# Mutating an antibody against an excisionase family protein

The target is an excisionase family DNA binding protein from Micromonosporaceae.

Target sequence: METQSQDFVYTVAEAARQLKIGRTAMYELVMSGQVRSVTIGRSRRVPAKCIAEYLTQLLEQPADVPAAA

Starting antibody Fv, numbered sequentially along each chain: VH: QVQLVQSGAEVKKPGASVKVSCKASGYTINPGLTHWVRQAPGQGLEWMGTIAESNGGPNYAQKFQGRVSMTRDTSTSTVYMELSSLRYEDTAVYYCARFNYEFSLYKNGIITYLKVYWGQGTLVTVSS VL: QSVLTQPASVSGSPGQSITISCTGTSSDADDDDFASWYQQHPGKAPKLMIYEVSKRPSGVSSRFSGSKSGNTASLTISGLQAEDEADYYCFSHDEDDLFVFGGGTKLTVL

In silico complex, binder last:
Amino acid sequence: METQSQDFVYTVAEAARQLKIGRTAMYELVMSGQVRSVTIGRSRRVPAKCIAEYLTQLLEQPADVPAAA
Amino acid sequence: QVQLVQSGAEVKKPGASVKVSCKASGYTINPGLTHWVRQAPGQGLEWMGTIAESNGGPNYAQKFQGRVSMTRDTSTSTVYMELSSLRYEDTAVYYCARFNYEFSLYKNGIITYLKVYWGQGTLVTVSS
Amino acid sequence: QSVLTQPASVSGSPGQSITISCTGTSSDADDDDFASWYQQHPGKAPKLMIYEVSKRPSGVSSRFSGSKSGNTASLTISGLQAEDEADYYCFSHDEDDLFVFGGGTKLTVL
């Protein structure tokens, strides 16, 4: 499937903006595998589909999780 | 409460290698990332690299590419940093720092909370 | 690799406010998570004071606040106390999965 000239594949920073979170937080989601990503050469990219998958997973989880003290 | 306990101080000769361990105890619900940070005597903090607890290869500062290796053992909740070809300027306190983000939905947005846990530091002295 | 520039030292009297700056180079990517701030007392591990520009972790006094304008992040400490005397570092996620600390600022409380 060909994407439009508008990029449906994001950088980590762009993906963070889609979720309205910080780039370091998105980096943790990506590196932990909670948001799937691909590497093209040395560039990490986050497909828009993978962001949607994460949001679906988040909606299915319990609302609160105790933080470590 | 999460605690990070690092291995003890080491004295090494130039050209040797050192491997510092960082063991987590306690419970965190989300996977986290461990950063390795060093501090030479009287100097500032220097980021060395990051390793994820789950899927995710390590990422190293360019300065350390080729000399640093970060690995993990999930069965013991331990991460390791190995620095090879040691030089006198590698004398420093080496810290592990675990970043744990929590995420929750609020009004069509995601709210993030960060907790950072630090190990006690490991002094590595490189001397002849 | 990016460079984060901080003043080497700042000072203030008890009760005053001070601000520590952290300026990235023009090669830094513009983003909403430009800087976090760490406090370090002698002989101790650093402590997170501010993340994502202006958020405080639980347990950090509201005397600490953060802000950003362009490529410069600022840490402001109001109502200075003797215990605030420490080294302060900014820390940022760089491009290409890399991170960097600023050079550090020694805060002296007179």

All structures and binding outcomes here are computational estimates, and none has been measured.

## Step 1

Problem: Heavy-chain L33 packs against target Y27, E28 and M31. Heavy-chain Y101 lies against target T24, A25 and E28, with a backbone hydrogen bond to the last. What do L33T and Y101V do?

Solution: The variant scores below the parent sequence, which is retained. No reliable pose emerges, so lost packing from the two smaller side chains is only a possible cause.

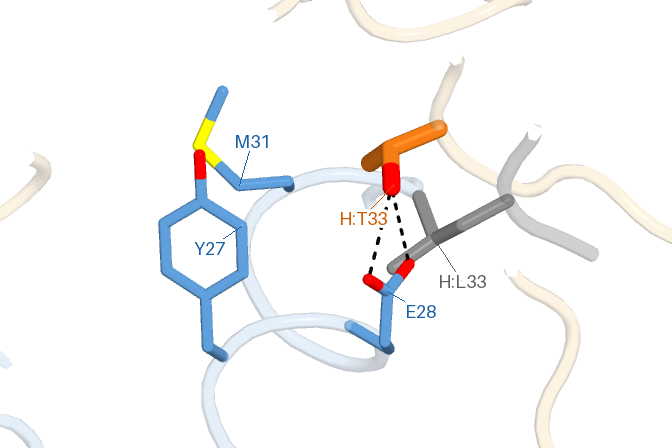
Heavy-chain L33T, with the old side chain gray, the new one orange, and target Y27, E28 and M31 blue. In every panel, a dashed line is a polar contact in that particular model; the text counts only contacts that most of the models share.

## Step 2

Problem: Light-chain D33 touches target G22 and R23 and hydrogen-bonds to T24, while light-chain F34 has no steady contact. How do D33G and F34D fare?

Solution: The modelled interface improves, and this becomes the parent sequence. Light-chain D34 takes over the hydrogen bonds to the backbone and side chain of target T24, and light-chain E52 reaches target G22. The carboxylate may be better placed one position along, with glycine making room.

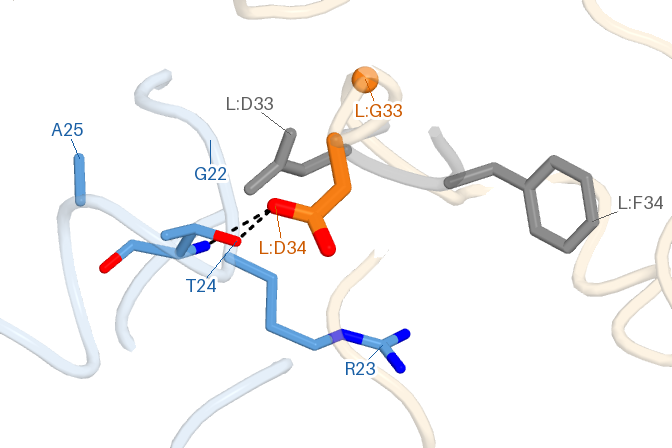
Light-chain D33G and F34D beside target G22, R23, T24 and A25.

## Step 3

Problem: Heavy-chain Y101 covers target T24, A25 and E28, whereas heavy-chain S104 lacks a steady partner. What follows from Y101I and S104D?

Solution: The pair is inferior by the score and is dropped. The isoleucine misses target T24, the aspartate finds no partner, and heavy-chain F103 trades target A25 for Y54. Losing the broad ring may outweigh contacts gained elsewhere.

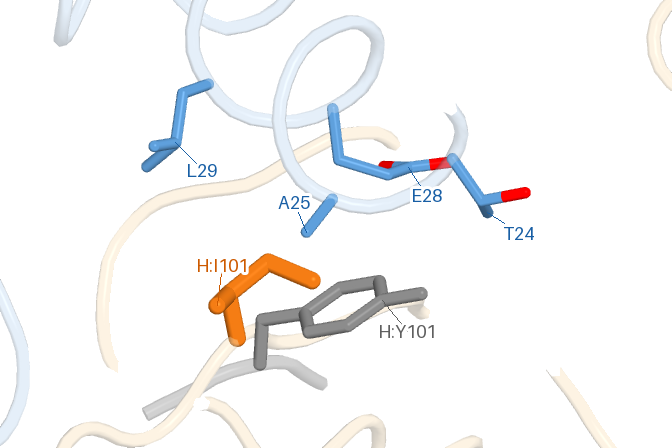
Heavy-chain Y101I with target T24, A25, E28 and L29.

## Step 4

Problem: Neither Y106 nor Y113 of the heavy chain touches the target consistently. Do Y106I and Y113F matter?

Solution: The variant scores about level with the parent sequence, which stays. Neither replacement makes a steady contact, which probably explains the tolerance.

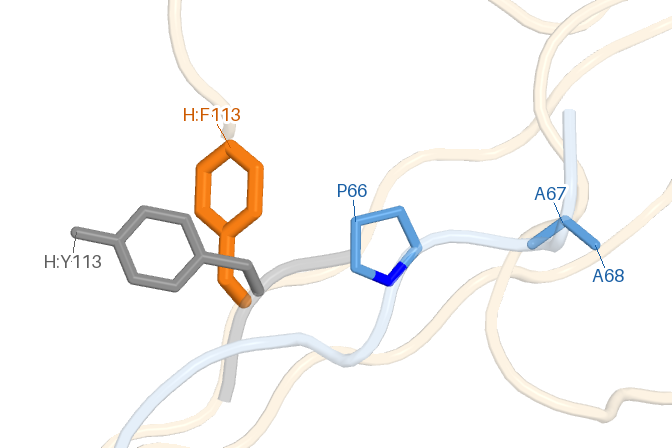
Heavy-chain Y113F with target P66, A67 and A68.

## Step 5

Problem: Heavy-chain P31 grazes target S32 and Q34, and heavy-chain G57 grazes target M31. What comes of P31D and G57L?

Solution: The result is superior by the score, and both mutations carry forward. The aspartate rests against target Q34, while the leucine stays marginal. Heavy-chain N55 gains a hydrogen bond to the target M31 backbone. These added polar contacts may help, though neither mutation is tested alone.

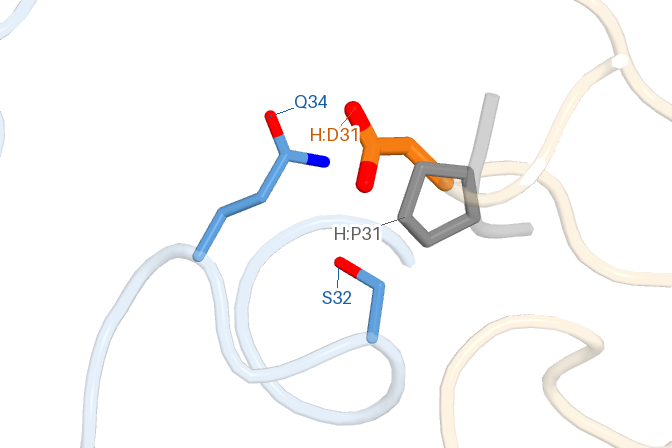
Heavy-chain P31D near target S32 and Q34.

## Step 6

Problem: Heavy-chain L33 contacts target Y27, E28 and M31. Light-chain H93 meets target R23 and Y27, its backbone bonding to the arginine. Heavy-chain S104 and light-chain E95 have no steady contacts. What about heavy-chain L33T and S104R with light-chain H93L and E95D?

Solution: This scores above the parent sequence and replaces it. Heavy-chain T33 and H35 now hydrogen-bond to target E28, and heavy-chain F99 packs against it. Light-chain L93 preserves the histidine's packing, and light-chain D97 gains a salt bridge to target R23. The new arginine and aspartate touch little. Giving the target glutamate hydrogen-bond donors plausibly helps, but the credit cannot be divided.

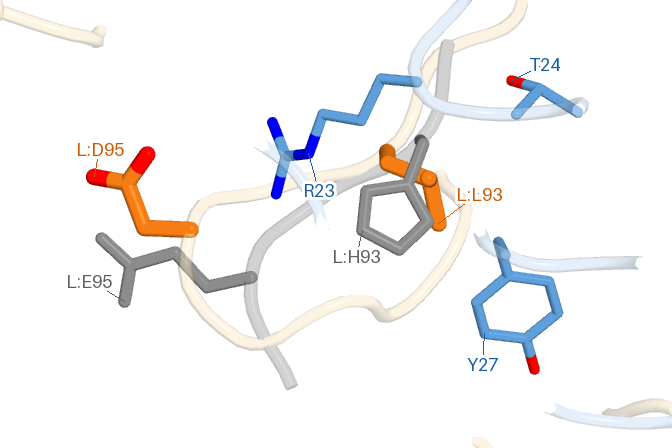
Light-chain H93L and E95D with target R23, T24 and Y27.

## Step 7

Problem: Heavy-chain A52 sits against target M31, and light-chain F99 against target T24 and Y27. What happens with heavy-chain A52M and light-chain F99L?

Solution: The modelled interface deteriorates sharply, and both are discarded. There is no dependable pose to inspect. Methionine may crowd a small space, or leucine may poorly replace an aromatic ring.

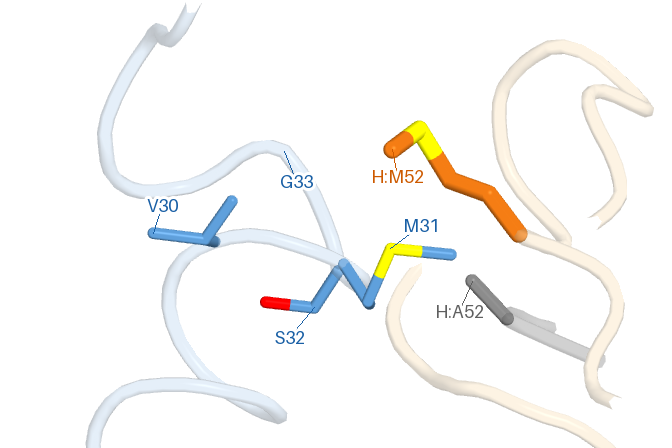
Heavy-chain A52M beside target V30, M31, S32 and G33.

## Step 8

Problem: Heavy-chain F99 leans on target E28, and heavy-chain T112 on target I21. How do F99G and T112R compare?

Solution: They score far below the parent sequence and are not kept. The complex cannot be placed confidently. Glycine may leave a cavity, while arginine would bring bulk and charge to a nonpolar contact.

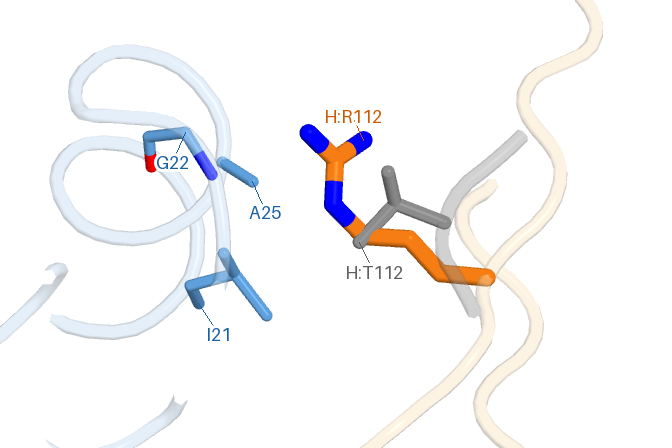
Heavy-chain T112R near target I21, G22 and A25.

## Step 9

Problem: Heavy-chain Y101 spans target T24, A25 and E28, while light-chain L93 meets target R23 and Y27. What is the effect of heavy-chain Y101V with light-chain L93S?

Solution: The variant is far inferior by the score, so the parent sequence stands. No trustworthy pose results. Shrinking both side chains probably removes packing surface from both antibody chains at once.

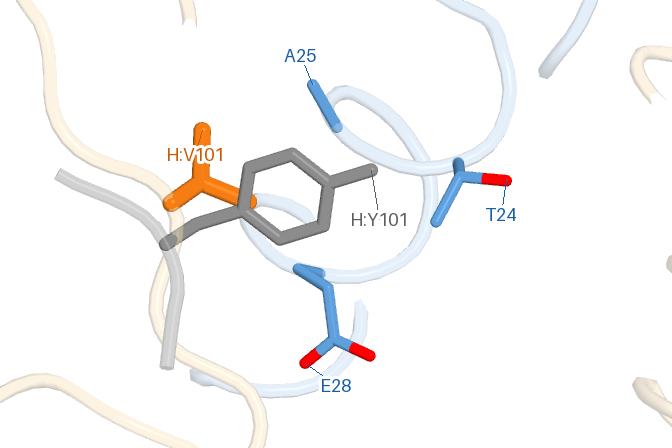
Heavy-chain Y101V with target T24, A25 and E28.

## Step 10

Problem: Heavy-chain H35 hydrogen-bonds to target E28, and light-chain D34 to target R23 and T24. Light-chain D95 brushes target R23, and light-chain F99 contacts target T24 and Y27. What do heavy-chain H35Y and light-chain D34S, D95I and F99L produce?

Solution: The modelled interface deteriorates greatly, and the set is rejected. In a shifted pose, the tyrosine still bonds to target E28, but the serine makes only a backbone hydrogen bond to target T24. The leucine reaches only target Y27, and the isoleucine nothing steadily. Thinner contact around target T24 is a likely cause.

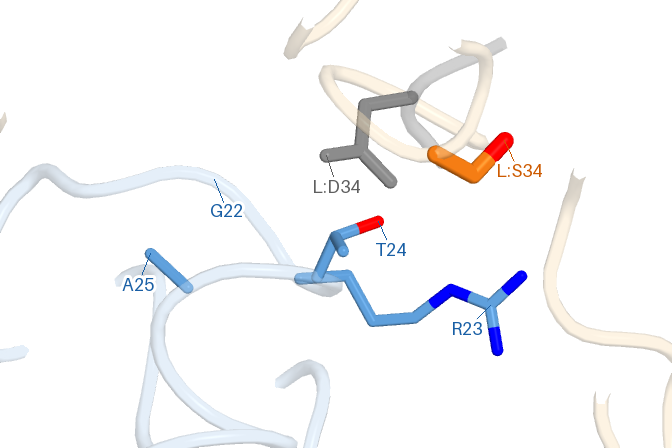
Light-chain D34S beside target G22, R23, T24 and A25.

## Step 11

Problem: Heavy-chain T50 and light-chain F99 contact target Y27, the latter also touching T24. Light-chain D32 skims target R17, and the light-chain D94 backbone bonds to target R23. What about heavy-chain T50S with light-chain D32K, D94P and F99K?

Solution: The combination scores far below the parent sequence and is dropped. The pose moves, and light-chain K99 forms a salt bridge with target E28, while the other three replacements lack steady contacts. New charge pairing apparently cannot offset the lost packing around target Y27.

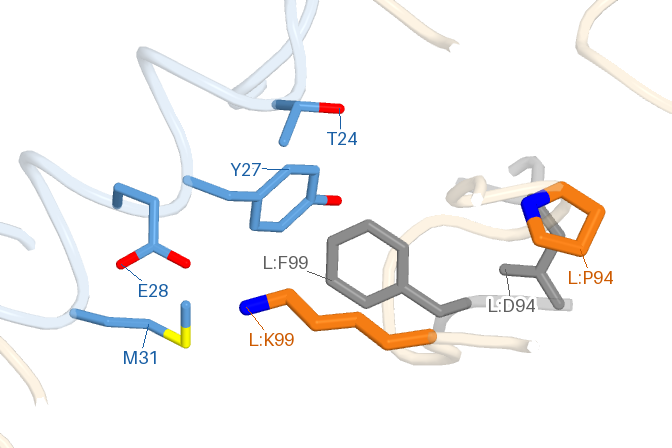
Light-chain F99K and D94P with target T24, Y27, E28 and M31.

## Step 12

Problem: Heavy-chain D31 touches target Q34, heavy-chain T33 bonds to and packs against target E28, and heavy-chain Y101 covers target T24, A25 and E28. Light-chain D31 grazes target R23. How do heavy-chain D31N, T33S and Y101N fare with light-chain D31N?

Solution: They are inferior by the score and left behind. Both position 31 contacts change little. The serine keeps its hydrogen bond without the packing, and heavy-chain N101 hardly reaches the target, suggesting that lost nonpolar surface matters.

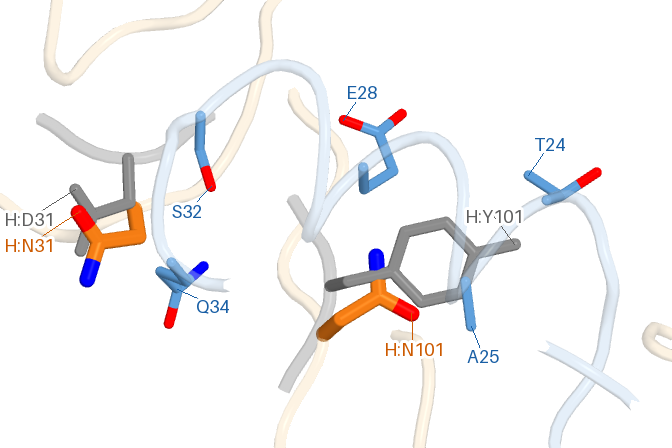
Heavy-chain Y101N and D31N with target T24, A25, E28, S32 and Q34.

## Step 13

Problem: Heavy-chain T33 hydrogen-bonds to target E28, and heavy-chain S54 to the target S32 backbone. Heavy-chain L57 brushes target M31, and light-chain E52 contacts target G22. What follows from heavy-chain T33H, S54F and L57Y with light-chain E52P?

Solution: The modelled interface deteriorates severely, and the parent sequence remains. The histidine still bonds to target E28, but the other replacements make little or no contact. Hydrogen bonds to the target M31 and S32 backbone disappear, so this edge may suit small polar groups better than rings.

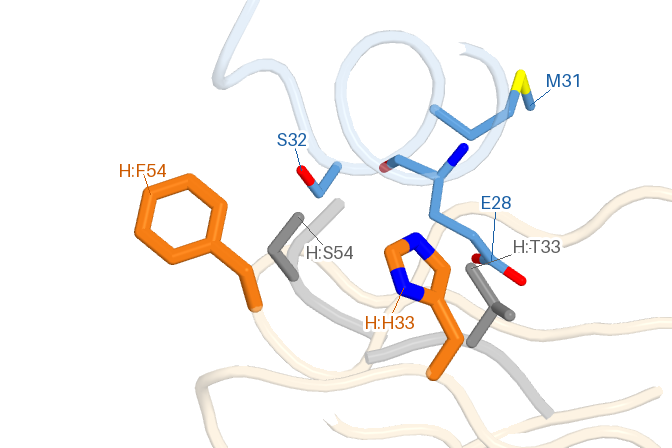
Heavy-chain T33H and S54F near target E28, M31 and S32.

## Step 14

Problem: Heavy-chain Y101 rests on target T24, A25 and E28. Light-chain D97 touches target V12 and Y27 and pairs with R23. What do heavy-chain Y101T and light-chain D97I change?

Solution: The variant scores below the parent sequence and is set aside. The threonine hydrogen-bonds to target E28, but heavy-chain H35 and F99 lose that residue. The isoleucine packs against target Y27 and R44, with no salt bridge. Disturbing the glutamate's surroundings may be the cost.

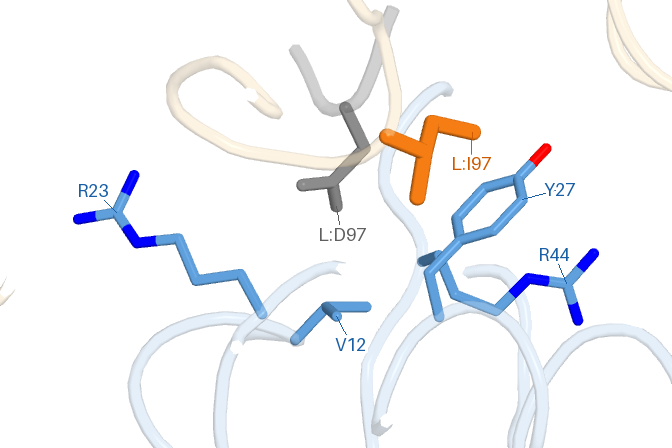
Light-chain D97I with target V12, R23, Y27 and R44.

## Step 15

Problem: Heavy-chain F103 lies against target A25 and L29. Light-chain D97 contacts target V12 and Y27 and forms a salt bridge with R23. What comes of heavy-chain F103A and light-chain D97L?

Solution: The pair is superior by the score and enters the parent sequence. The pose shifts: the alanine meets target L58, heavy-chain T33 gains target M31 and S32, and the heavy-chain Y101 backbone bonds to target Q34. The leucine keeps target V12 and Y27, which suit a nonpolar neighbour. Removing the ring may allow better seating despite some lost contacts, although neither mutation is isolated.

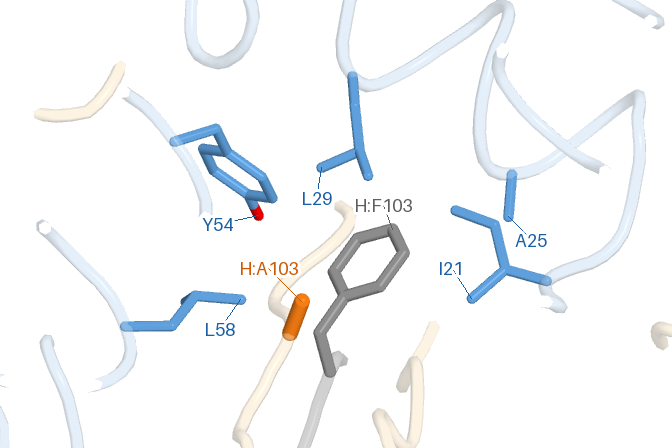
Heavy-chain F103A among target I21, A25, L29, Y54 and L58.

## Step 16

Problem: Heavy-chain G32 skims target S32, and heavy-chain L105 contacts target L59. How do G32Y and L105I compare?

Solution: The score is essentially unchanged, and the parent sequence is kept. The tyrosine remains peripheral, while the isoleucine touches target L58 and L59. The two aliphatic side chains seem to serve similarly here.

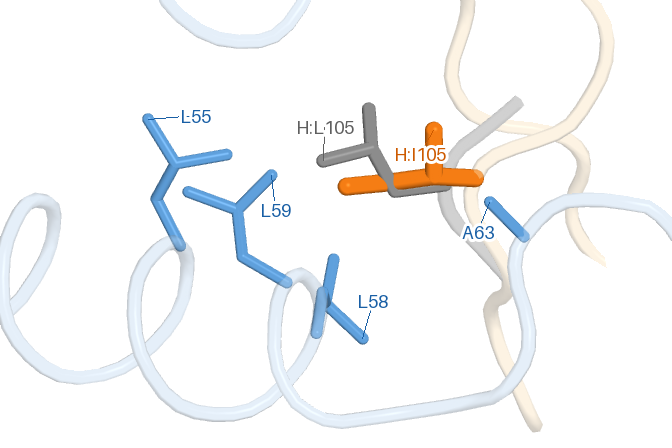
Heavy-chain L105I beside target L55, L58, L59 and A63.

## Step 17

Problem: Heavy-chain L105 touches target L59. Light-chain L93 packs against target R23 and Y27, its backbone bonding to the arginine. What happens with heavy-chain L105F and light-chain L93W?

Solution: The variant scores far below the parent sequence and is discarded. The phenylalanine adds target L55 and L58, and the tryptophan adds target V12 but loses the backbone bond. These contacts do not readily explain so large a fall, though crowding is possible.

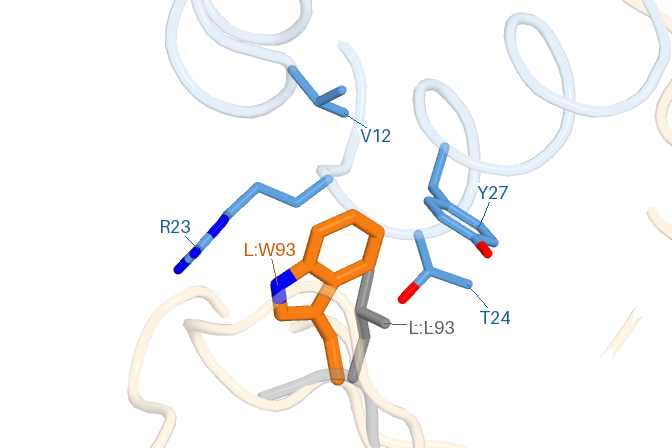
Light-chain L93W with target V12, R23, T24 and Y27.

## Step 18

Problem: Heavy-chain G32 grazes target S32, and light-chain E52 grazes target A25. Heavy-chain Y101 contacts target A25, E28 and Q34, and heavy-chain R104 bonds to the target V65 backbone. What about heavy-chain G32S, Y101L and R104I with light-chain E52I?

Solution: The modelled interface deteriorates, and none is adopted. The leucine keeps the tyrosine's partners and adds target L29, while both grazing contacts persist. The bond to target V65 vanishes and heavy-chain A52 leaves target M31, either of which may contribute.

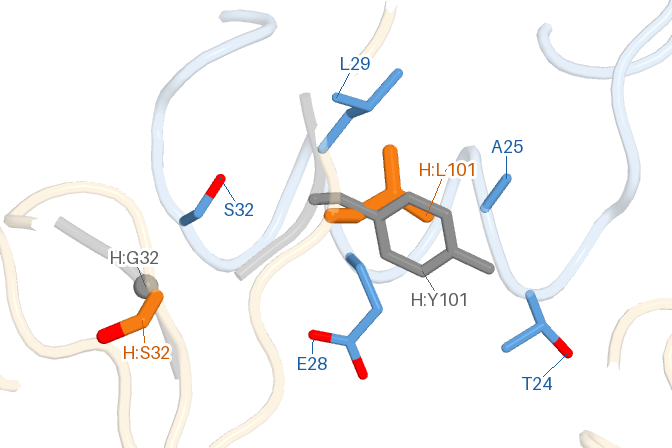
Heavy-chain Y101L and G32S with target T24, A25, E28, L29 and S32.

## What does this target want from a binder?

The best design comes from step 15 and scores far above the start. It carries heavy-chain P31D, L33T, G57L, F103A and S104R, with light-chain D33G, F34D, H93L, E95D and D97L.

Final sequence: VH: QVQLVQSGAEVKKPGASVKVSCKASGYTINDGTTHWVRQAPGQGLEWMGTIAESNGLPNYAQKFQGRVSMTRDTSTSTVYMELSSLRYEDTAVYYCARFNYEARLYKNGIITYLKVYWGQGTLVTVSS VL: QSVLTQPASVSGSPGQSITISCTGTSSDADDDGDASWYQQHPGKAPKLMIYEVSKRPSGVSSRFSGSKSGNTASLTISGLQAEDEADYYCFSLDDDLLFVFGGGTKLTVL

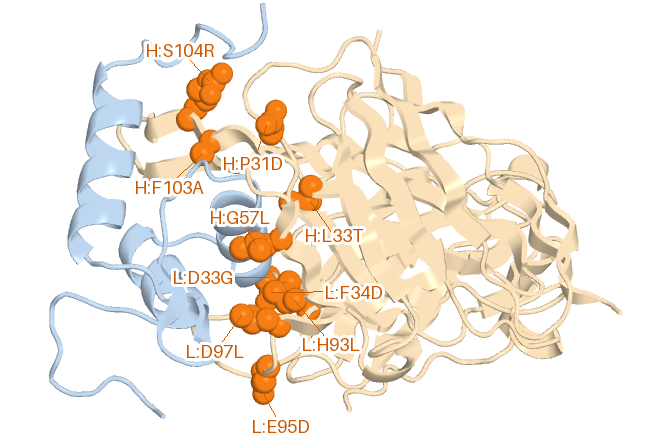
The final complex, with the target pale blue, the binder pale orange and side chains that differ from the start as orange spheres.

The predictions favor surrounding target E28 with hydrogen-bond donors, heavy-chain T33 and H35, and aromatic rings, heavy-chain F99 and Y101. Small heavy-chain A52 and S54 suit target M31 and S32. The target's nonpolar L19, I21, L58 and L59 are met by uncharged, nonaromatic heavy-chain A103, L105, I110 and T112.

On the light chain, they favor aspartate at 34 to hydrogen-bond with target T24, and at 31 and 95 to pair with target R23. Light-chain L93, L97 and F99 provide nonpolar packing around target Y27.

The predictions argue against replacing heavy-chain Y101 or either chain's F99, and against bulky residues at heavy-chain 52, 54 and 112 or tryptophan at light-chain 93. Each warning rests on combined mutations, so the role of any single position remains an inference.